# Minibinder replacements against a Pseudonocardia anti-sigma factor antagonist

The target was an anti-sigma factor antagonist from Pseudonocardia, possibly a single domain of it: MGAATNSGDEILAAELLTDPSGPVICAVRGEVDMSNADELSVYLDSAFKAGPDVVVDLSGVTFLASAGVRVLLKAYTDRRGRRIAIVTNAAIEAVLRICGLTAVVPCRPTRSLAVRELVRSASAASGDGSPPVG

The starting design was a 93-residue helical minibinder: RRERLRRLYRRRIERFIRELERFKEEADEERREKLSKIIEFFRENRDNLPASPEELEKLSELLEEAFGDNPDFRFFARLALADIFSFRQALLA

Modelled complex:
């Protein structure tokens, strides 16, 4: 327990947690724009080093510019069989929907739903997926 | 902080309008007319742009229809509208 200063200048922060069922949770809070999007990228890289299944929890994010959306999309594109789900608040869900990210990445309003999505997908991926009917 | 957000928002809108003007200069006459109306809309309403996700998704669809199947423009337009939404939400809060 290190008592930190009470500086109000922390614009973006993240915490890594591990859900008991396996997925790593990257809980992000604050604001993401062009000046700190690389910092978000570092947090996501750290989360994927901790495990193959990552929940990016953006429910504490109060501002998400397109630079942050590009980081999320790149993490998805570069996932190489790893899996990602995103926790959103209403504003963030709308941002991701406008950008089209919700069409390719599971977005859920709670951590438990996002974790369930990854646990359920892992069971399906272990060799019993039926092709979608079109 | 709100002052910085307002400045960034206005800069973002002006950048989007400039990019639309560039697309218009390269467009055929049919699409140029559509783009002119869209650009006029953004210029006239820059401080009153829609803040609801539904309105912005509809506007995104109209922009995509005006530009056909250009995938670079579709992504560019979606990112710009998402930025506009984010700034409007932050400024209204």
């Amino acid at each position: 327990m290190g008592a930190a200063t009470n500086s109000g200048d922390e614009i973006l922060a993240a915490e890594l947690l591990t859900d008991p069922s396996g997925p790593v949770i990257c809980a992000v809070r604050g604001e993401v724009d062009m000046s700190n999007a690389d910092e978000l990228s570092v947090y996501l890289d750290s989360a994927f080093k901790a495990g193959p299944d990552v929940v990016v929890d953006l429910s504490g994010v109060t501002f998400l510019a397109s630079a942050g959306v590009r980081v999320l999309l790149k993490a998805y594109t570069d996932r190489r069989g790893r899996r990602i789900a995103i926790v959103t608040n209403a504003a963030i869900e709308a941002v991701l929907r406008i950008c089209g990210l919700t069409a390719v990445v599971p977005c859920r309003p709670t951590r438990s739903l996002a974790v369930r999505e990854l646990v359920r997908s892992a069971s399906a991926a272990s060799g019993d997926g039926s092709p979608p009917v079109g | 902080r709100r002052e910085r957000l307002r400045r960034l928002y206005r800069r973002r809108i002006e950048r989007f309008i400039r990019e639309l003007e560039r697309f218009k200069e390269e467009a055929d006459e049919e699409r140029r007319e559509k783009l002119s109306k869209i650009i006029e809309f953004f210029r006239e309403n820059r401080d009153n742009l829609p803040a609801s996700p539904e309105e912005l998704e509809k506007l995104s669809e109209l922009l995509e229809e005006a530009f056909g199947d250009n995938p670079d423009f579709r992504f560019f337009a979606r990112l710009a509208l998402a930025d506009i939404f984010s700034f409007r939400q932050a400024l209204l809060a």

The target's site combined a largely nonpolar helical patch (Ala91, Ala94, Val95, Ile98 and Cys99, edged by Arg97), a second helical stretch (Ser66, Val69, Arg70 and Leu73) and loop residues including Phe63 and Leu64. The binder met it mainly through helix 4, with help from helix 3. All structures and binding effects here, however plausible, were computed rather than measured.

## Leu56Ile/Glu57Lys

In the binder's helix 3, Leu56 rested on target Ile98, and Glu57 formed a salt bridge with target Arg97. The mutant ranked about level with the start, which remained the running best. Ile56 kept the Ile98 contact, while Lys57 had no steady partner. Tolerating this charge reversal suggested that the bridge was dispensable, unless isoleucine compensated.

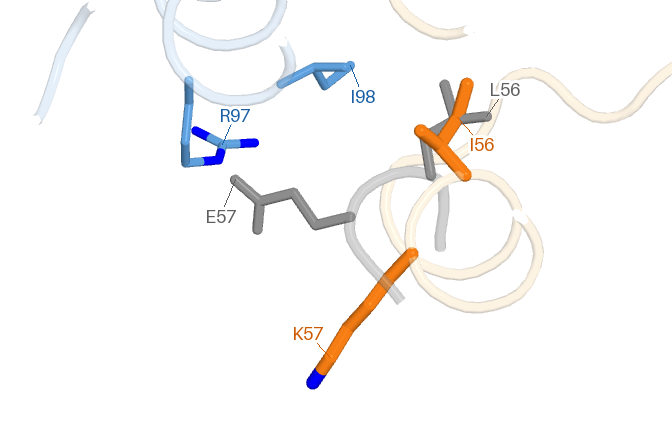
Leu56Ile/Glu57Lys beside target Arg97 and Ile98, with old side chains in gray, new ones in orange and target residues in blue. These views use one predicted model apiece and draw its polar contacts as dashes; the discussion ignores those that don't recur across predictions.

## Arg4Gln/Ala90Lys

Binder Arg4, in helix 1, had no steady target contact, while Ala90, in helix 4, lay against target Phe63. Predicted affinity fell sharply. No reliable binding arrangement emerged, perhaps because a long, charged lysine fitted poorly where a methyl group had met the ring.

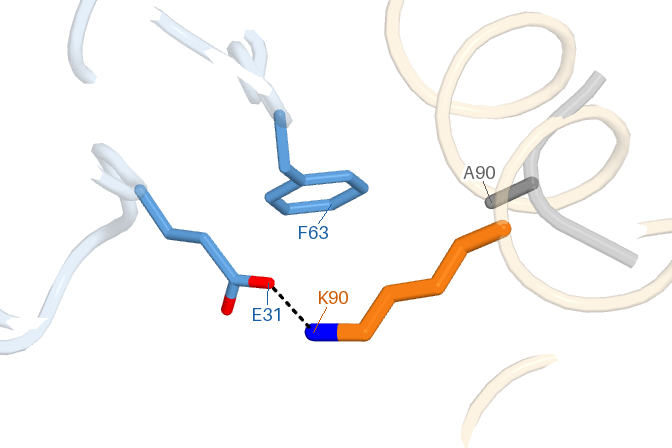
Ala90Lys with target Glu31 and Phe63.

## Arg1His/Phe87Thr

The binder's N-terminal Arg1 paired with target Glu31, and Phe87 in helix 4 packed against target Phe63. This mutant ranked far lower than the start. Its position on the target was uncertain. Losing the aromatic pairing was a plausible cause, though the salt-bridging arginine went too.

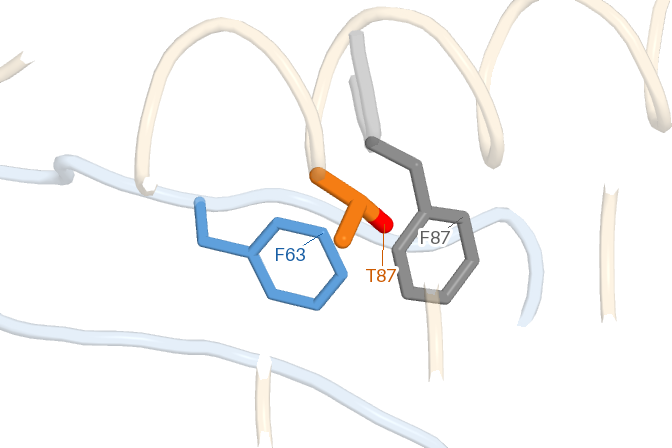
Phe87Thr next to target Phe63.

## Glu57Asp/Phe85Ser

Binder Glu57 bridged to target Arg97, and Phe85 in helix 4 covered target Ala91, Ala94, Val95 and Ile98. The replacements were predicted to diminish binding greatly. Asp57 lost steady contact, Ser85 only grazed Ile98, and new contacts from helix 1 did not compensate. Small, polar serine probably left the nonpolar patch poorly covered.

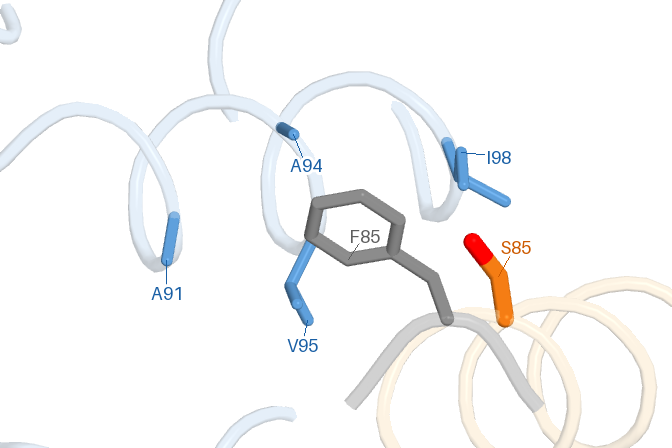
Phe85Ser over target Ala91, Ala94, Val95 and Ile98.

## Asp83Asn/Ala90Trp

In helix 4, Asp83 hydrogen-bonded to both the backbone and side chain of target Ser66, while Ala90 touched target Phe63. Predicted affinity fell steeply, and the binder could not be placed with confidence. A carboxylate suits the exposed backbone NH groups near the start of a helix, so neutral asparagine may have anchored less well. Tryptophan's bulk was an equally possible cause.

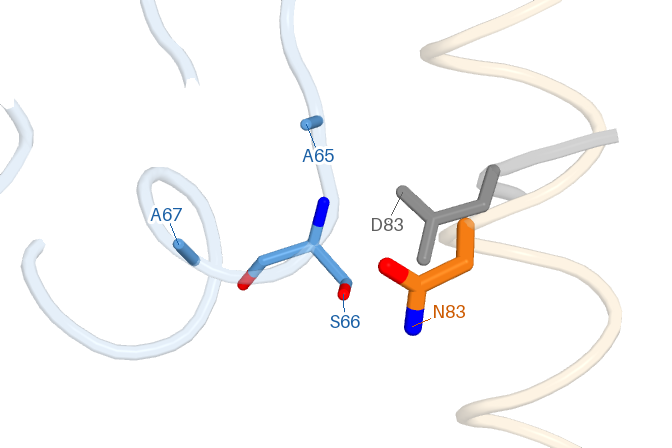
Asp83Asn, laid onto the earlier design's pose, with target Ala65, Ser66 and Ala67.

## Leu56Ala/Glu57His

These replacements changed the binder's partners for target Ile98 and Arg97, respectively. The mutant ranked lower than the running best. Ala56 still reached Ile98, but His57 had no steady contact. Since the bridge had been lost earlier without an evident penalty, alanine's smaller nonpolar surface may have mattered.

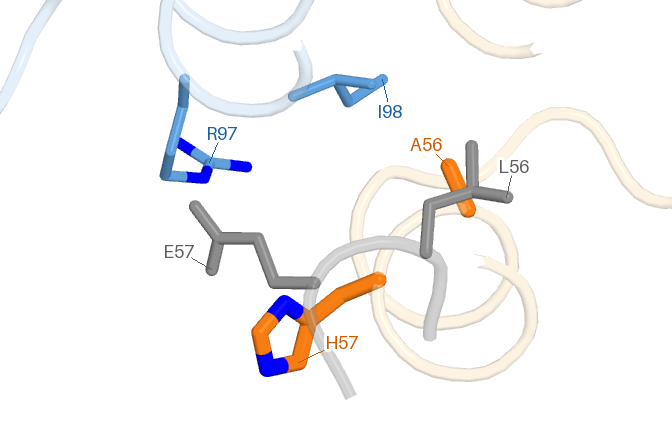
Leu56Ala/Glu57His beside target Arg97 and Ile98.

## Phe75Asn/Leu79Lys

In helix 4, Phe75 leaned on target Leu73, and Leu79 on target Ser66 and Arg70. A large fall in predicted affinity followed, with no dependable model of the complex. Both replacements made nonpolar contacts polar, and lysine may also have been repelled by Arg70.

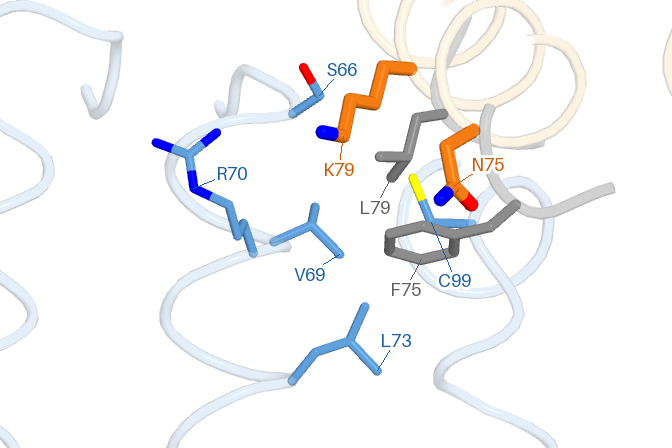
Phe75Asn/Leu79Lys with target Ser66, Val69, Arg70, Leu73 and Cys99.

## Arg1Trp/Arg4Asn

Of these binder arginines, only Arg1 had a steady partner, target Glu31. The pair was predicted to diminish binding. Neither new residue held a target contact, and binder Ala82 eased away from target Ile98. Losing the bridge may have contributed, as may removing positive charge from the binder's N-terminus.

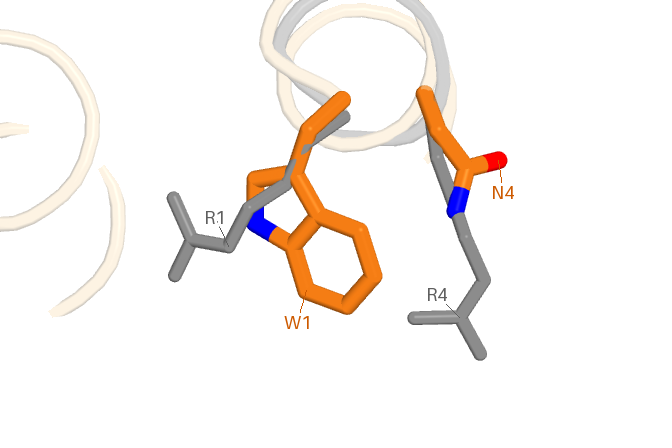
Arg1Trp/Arg4Asn, with the old binder laid onto the new pose and no target residue close enough to draw.

## Glu57Gln/Leu79Ile

Binder Glu57 paired with target Arg97, while Leu79 lay across target Ser66 and Arg70. The result ranked far lower, without a trustworthy pose. Isoleucine is as nonpolar as leucine but branches nearer the backbone, so shape may have mattered at 79.

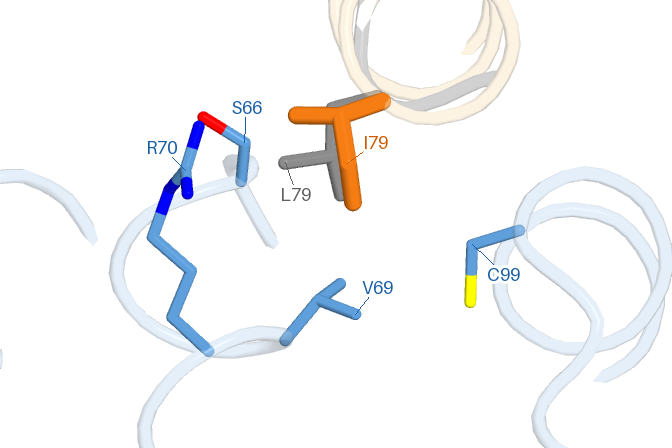
Leu79Ile with target Ser66, Val69, Arg70 and Cys99.

## Glu57His/Ala90Phe

The original binder residues touched target Arg97 and Phe63, respectively. Predicted affinity fell. His57 had no steady partner, while Phe90 packed against target Glu31 and Phe63. The ring could therefore be accommodated, but its added contact brought no net benefit in this pairing.

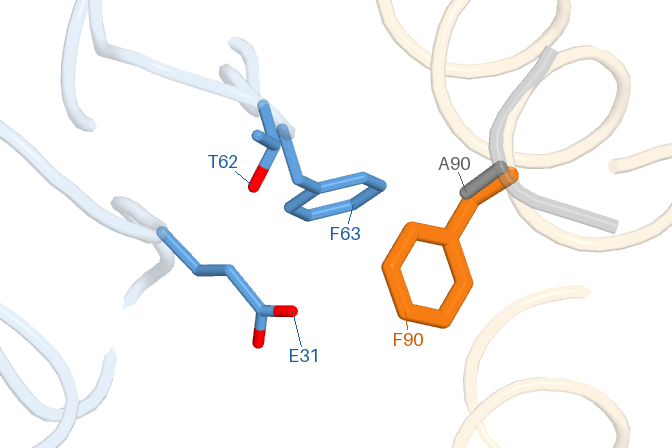
Ala90Phe with target Glu31, Thr62 and Phe63.

## Leu79Ile/Leu81Asp

Binder Leu79 contacted target Ser66 and Arg70, whereas Leu81, also in helix 4, merely brushed target Ile98. These replacements were predicted to diminish binding severely. As with the previous Ile79 mutant, no convincing complex formed in the model. A charge near Ile98 may have added to the trouble.

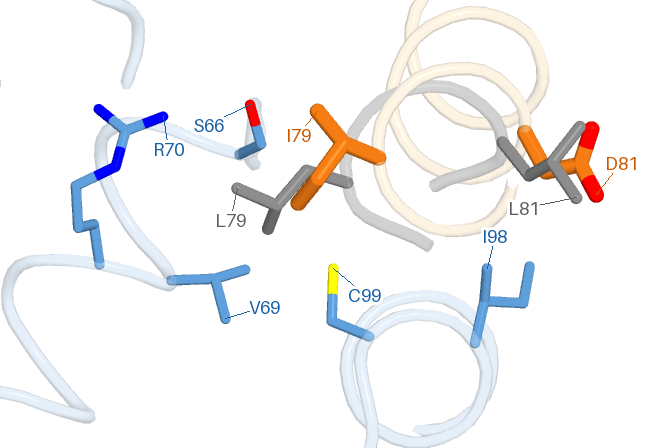
Leu79Ile/Leu81Asp with target Ser66, Val69, Arg70, Ile98 and Cys99.

## Phe87Pro/Ala90Arg

Both original binder residues packed against target Phe63. The mutant ranked far lower, and its placement was unresolved. Proline probably disturbed helix 4 besides removing the ring, while arginine added bulk and charge.

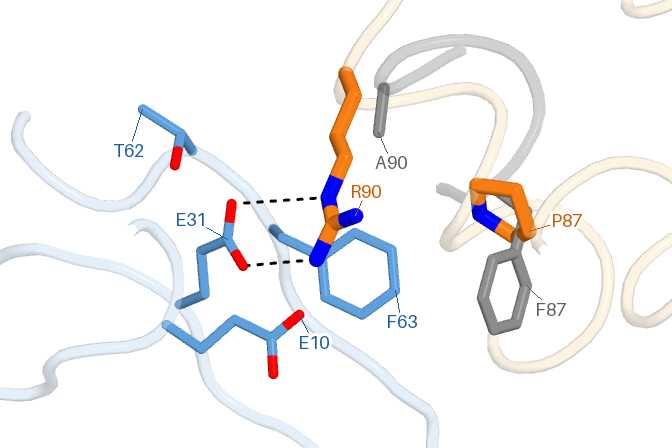
Phe87Pro/Ala90Arg with target Glu10, Glu31, Thr62 and Phe63.

## Pro53Leu/Phe87Tyr

Binder Pro53, in helix 3, touched target Ala94, and Phe87 met target Phe63. Predicted affinity rose, and this mutant became the running best. Leu53 reached both Ala94 and Ile98, although binder Leu56 loosened from Ile98. Tyr87 preserved the aromatic pairing. Leucine's longer nonpolar reach may have helped, but neither replacement was tested alone.

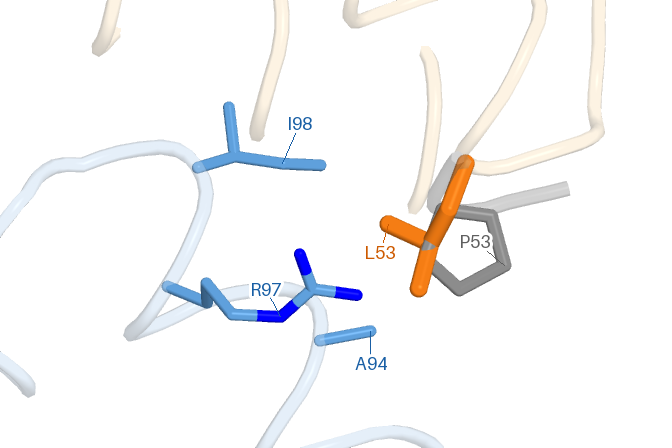
Pro53Leu beside target Ala94, Arg97 and Ile98.

## Phe76Glu/Phe85Val

In helix 4, Phe76 had no steady target contact, while Phe85 covered the target patch from Ala91 to Ile98. The mutant ranked higher than the running best, so both replacements were carried forward. Val85 held target Ala94, Val95 and Ile98, and Glu76 just reached target Arg70. Binder Leu81 settled onto Ile98 as Leu53 and Ala82 withdrew. Set against the serine mutant, this suggested that position 85 needed nonpolar character more than size, although Glu76's charge may also have helped.

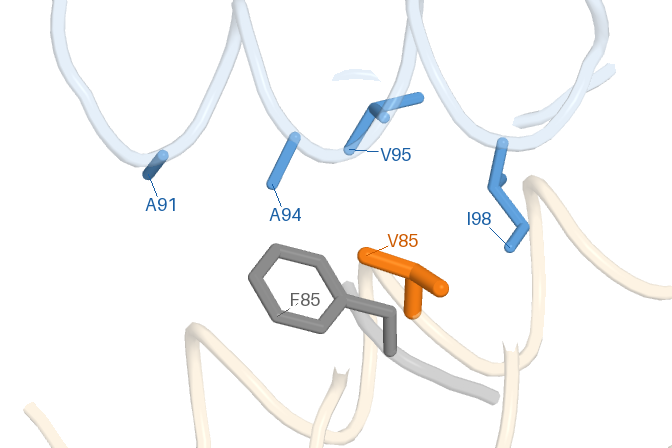
Phe85Val over target Ala91, Ala94, Val95 and Ile98.

## Phe16Tyr/Ile84Leu

Neither binder Phe16 in helix 1 nor Ile84 in helix 4 steadily touched the target. Predicted affinity fell a long way below that of the running best. The new residues also stayed out of contact, and binder Glu76 even gained a salt bridge with target Arg70. The contacts did not explain the loss; disturbed packing within the binder was one possibility.

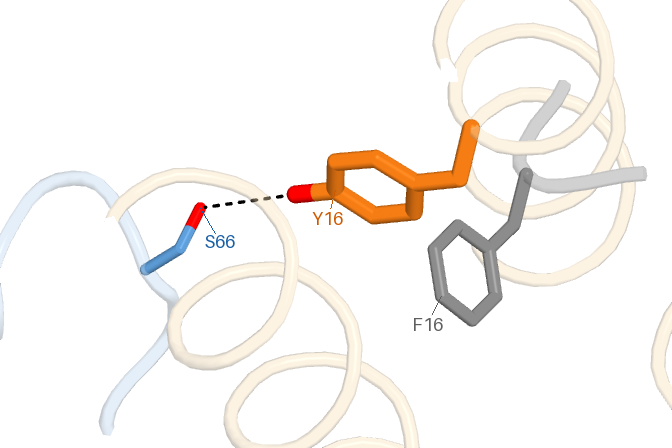
Phe16Tyr with target Ser66.

## Glu57Gly/Leu81Ala

In the running best, Glu57 bridged to target Arg97, and both it and Leu81 packed on target Ile98. This mutant ranked much lower. Gly57 only skimmed Ile98, though Ala81 kept its contact and new ones appeared elsewhere. Glycine may have loosened helix 3, and alanine offered less nonpolar surface.

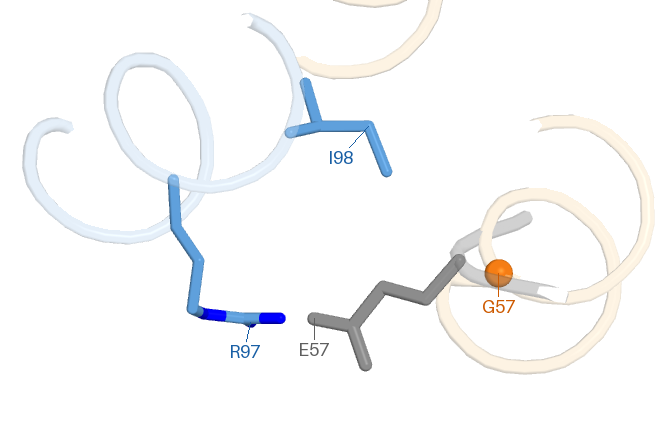
Glu57Gly beside target Arg97 and Ile98.

## Leu56Val/Ala82Gly

By now binder Leu56 only brushed target Ile98, and Ala82 in helix 4 lightly touched target Val69, Val95, Ile98 and Cys99. The replacements were predicted to boost binding and joined the running best. Val56 packed on Ile98, while Gly82's contacts remained faint. Binder Phe75 returned to target Leu73, Glu76 bridged to target Arg70, and Gln89 hydrogen-bonded to the backbone of target Ala91. Smaller side chains may have let the helices seat better, but those same gains elsewhere had accompanied the previous mutant's large loss, so they could not explain the result alone.

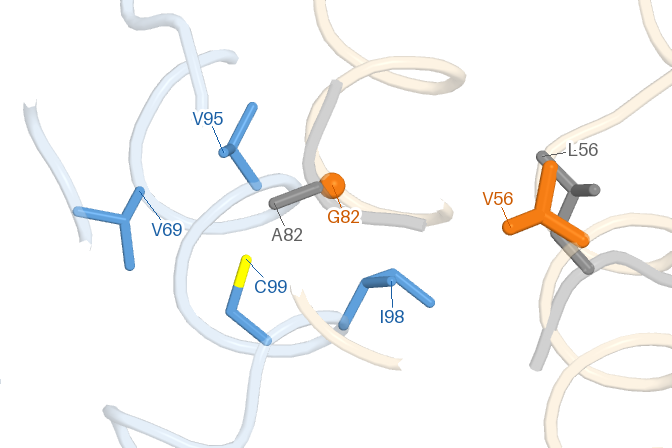
Leu56Val/Ala82Gly with target Val69, Val95, Ile98 and Cys99.

## Glu57Gln/Arg78Val

Binder Glu57 still bridged to target Arg97, and Arg78 in helix 4 lay against target Cys99. Predicted affinity fell, so neither replacement was kept. Gln57 only grazed target Ile98. Val78 retained Cys99, but the binder's contacts through Phe75 and Gln89 were lost, perhaps because the shorter, branched side chain shifted helix 4.

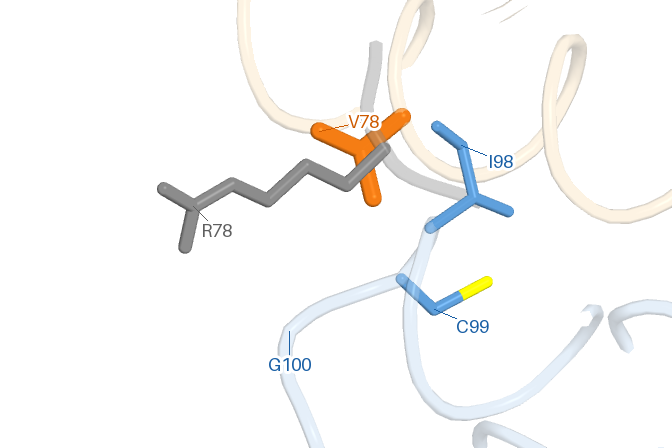
Arg78Val with target Ile98, Cys99 and Gly100.

## The final design and what the target wants

The overall best carried Pro53Leu/Leu56Val/Phe76Glu/Ala82Gly/Phe85Val/Phe87Tyr. It ranked far higher than the start, with a confidently predicted interface.

Final sequence: RRERLRRLYRRRIERFIRELERFKEEADEERREKLSKIIEFFRENRDNLPASLEEVEKLSELLEEAFGDNPDFRFEARLALGDIVSYRQALLA

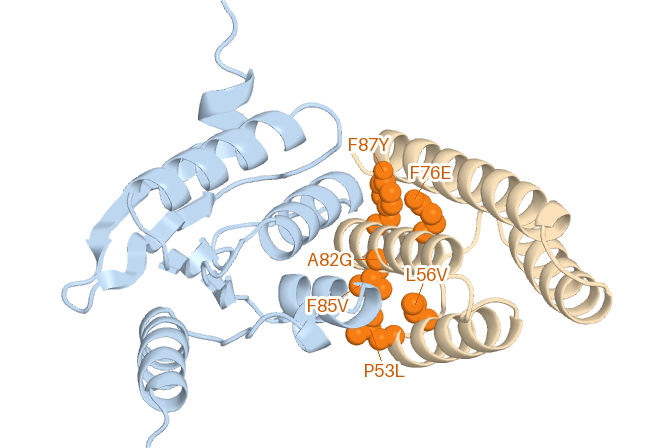
The final complex, with the target in pale blue, the binder in pale orange and side chains that differ from the start as orange spheres.

The predictions favored a binder whose helix 4 carried the interface, with modest nonpolar side chains facing target Ala94, Val95 and Ile98: valine at 85, supported by valine at 56 in helix 3. They also favored keeping leucine at 79 against target Ser66, Val69 and Arg70, Phe75 against Leu73, and Arg78 against Cys99. Target Phe63 was best met by an aromatic ring at 87 and a small residue at 90.

The favored polar contacts were binder Asp83 with target Ser66, Ser86 with the Leu64 backbone, and Gln89 with the Ala91 backbone. Glutamates at 76 and 57 complemented target Arg70 and Arg97, though the latter bridge appeared dispensable in one mutant.

The predictions argued against serine at 85, isoleucine or lysine at 79, aspartate or alanine at 81, loss of the ring at 87, and bulk at 90. Even conservative replacements at 16 and 84, away from steady target contact, fared badly together. Because every replacement came in a pair, these single-position preferences remained inferences.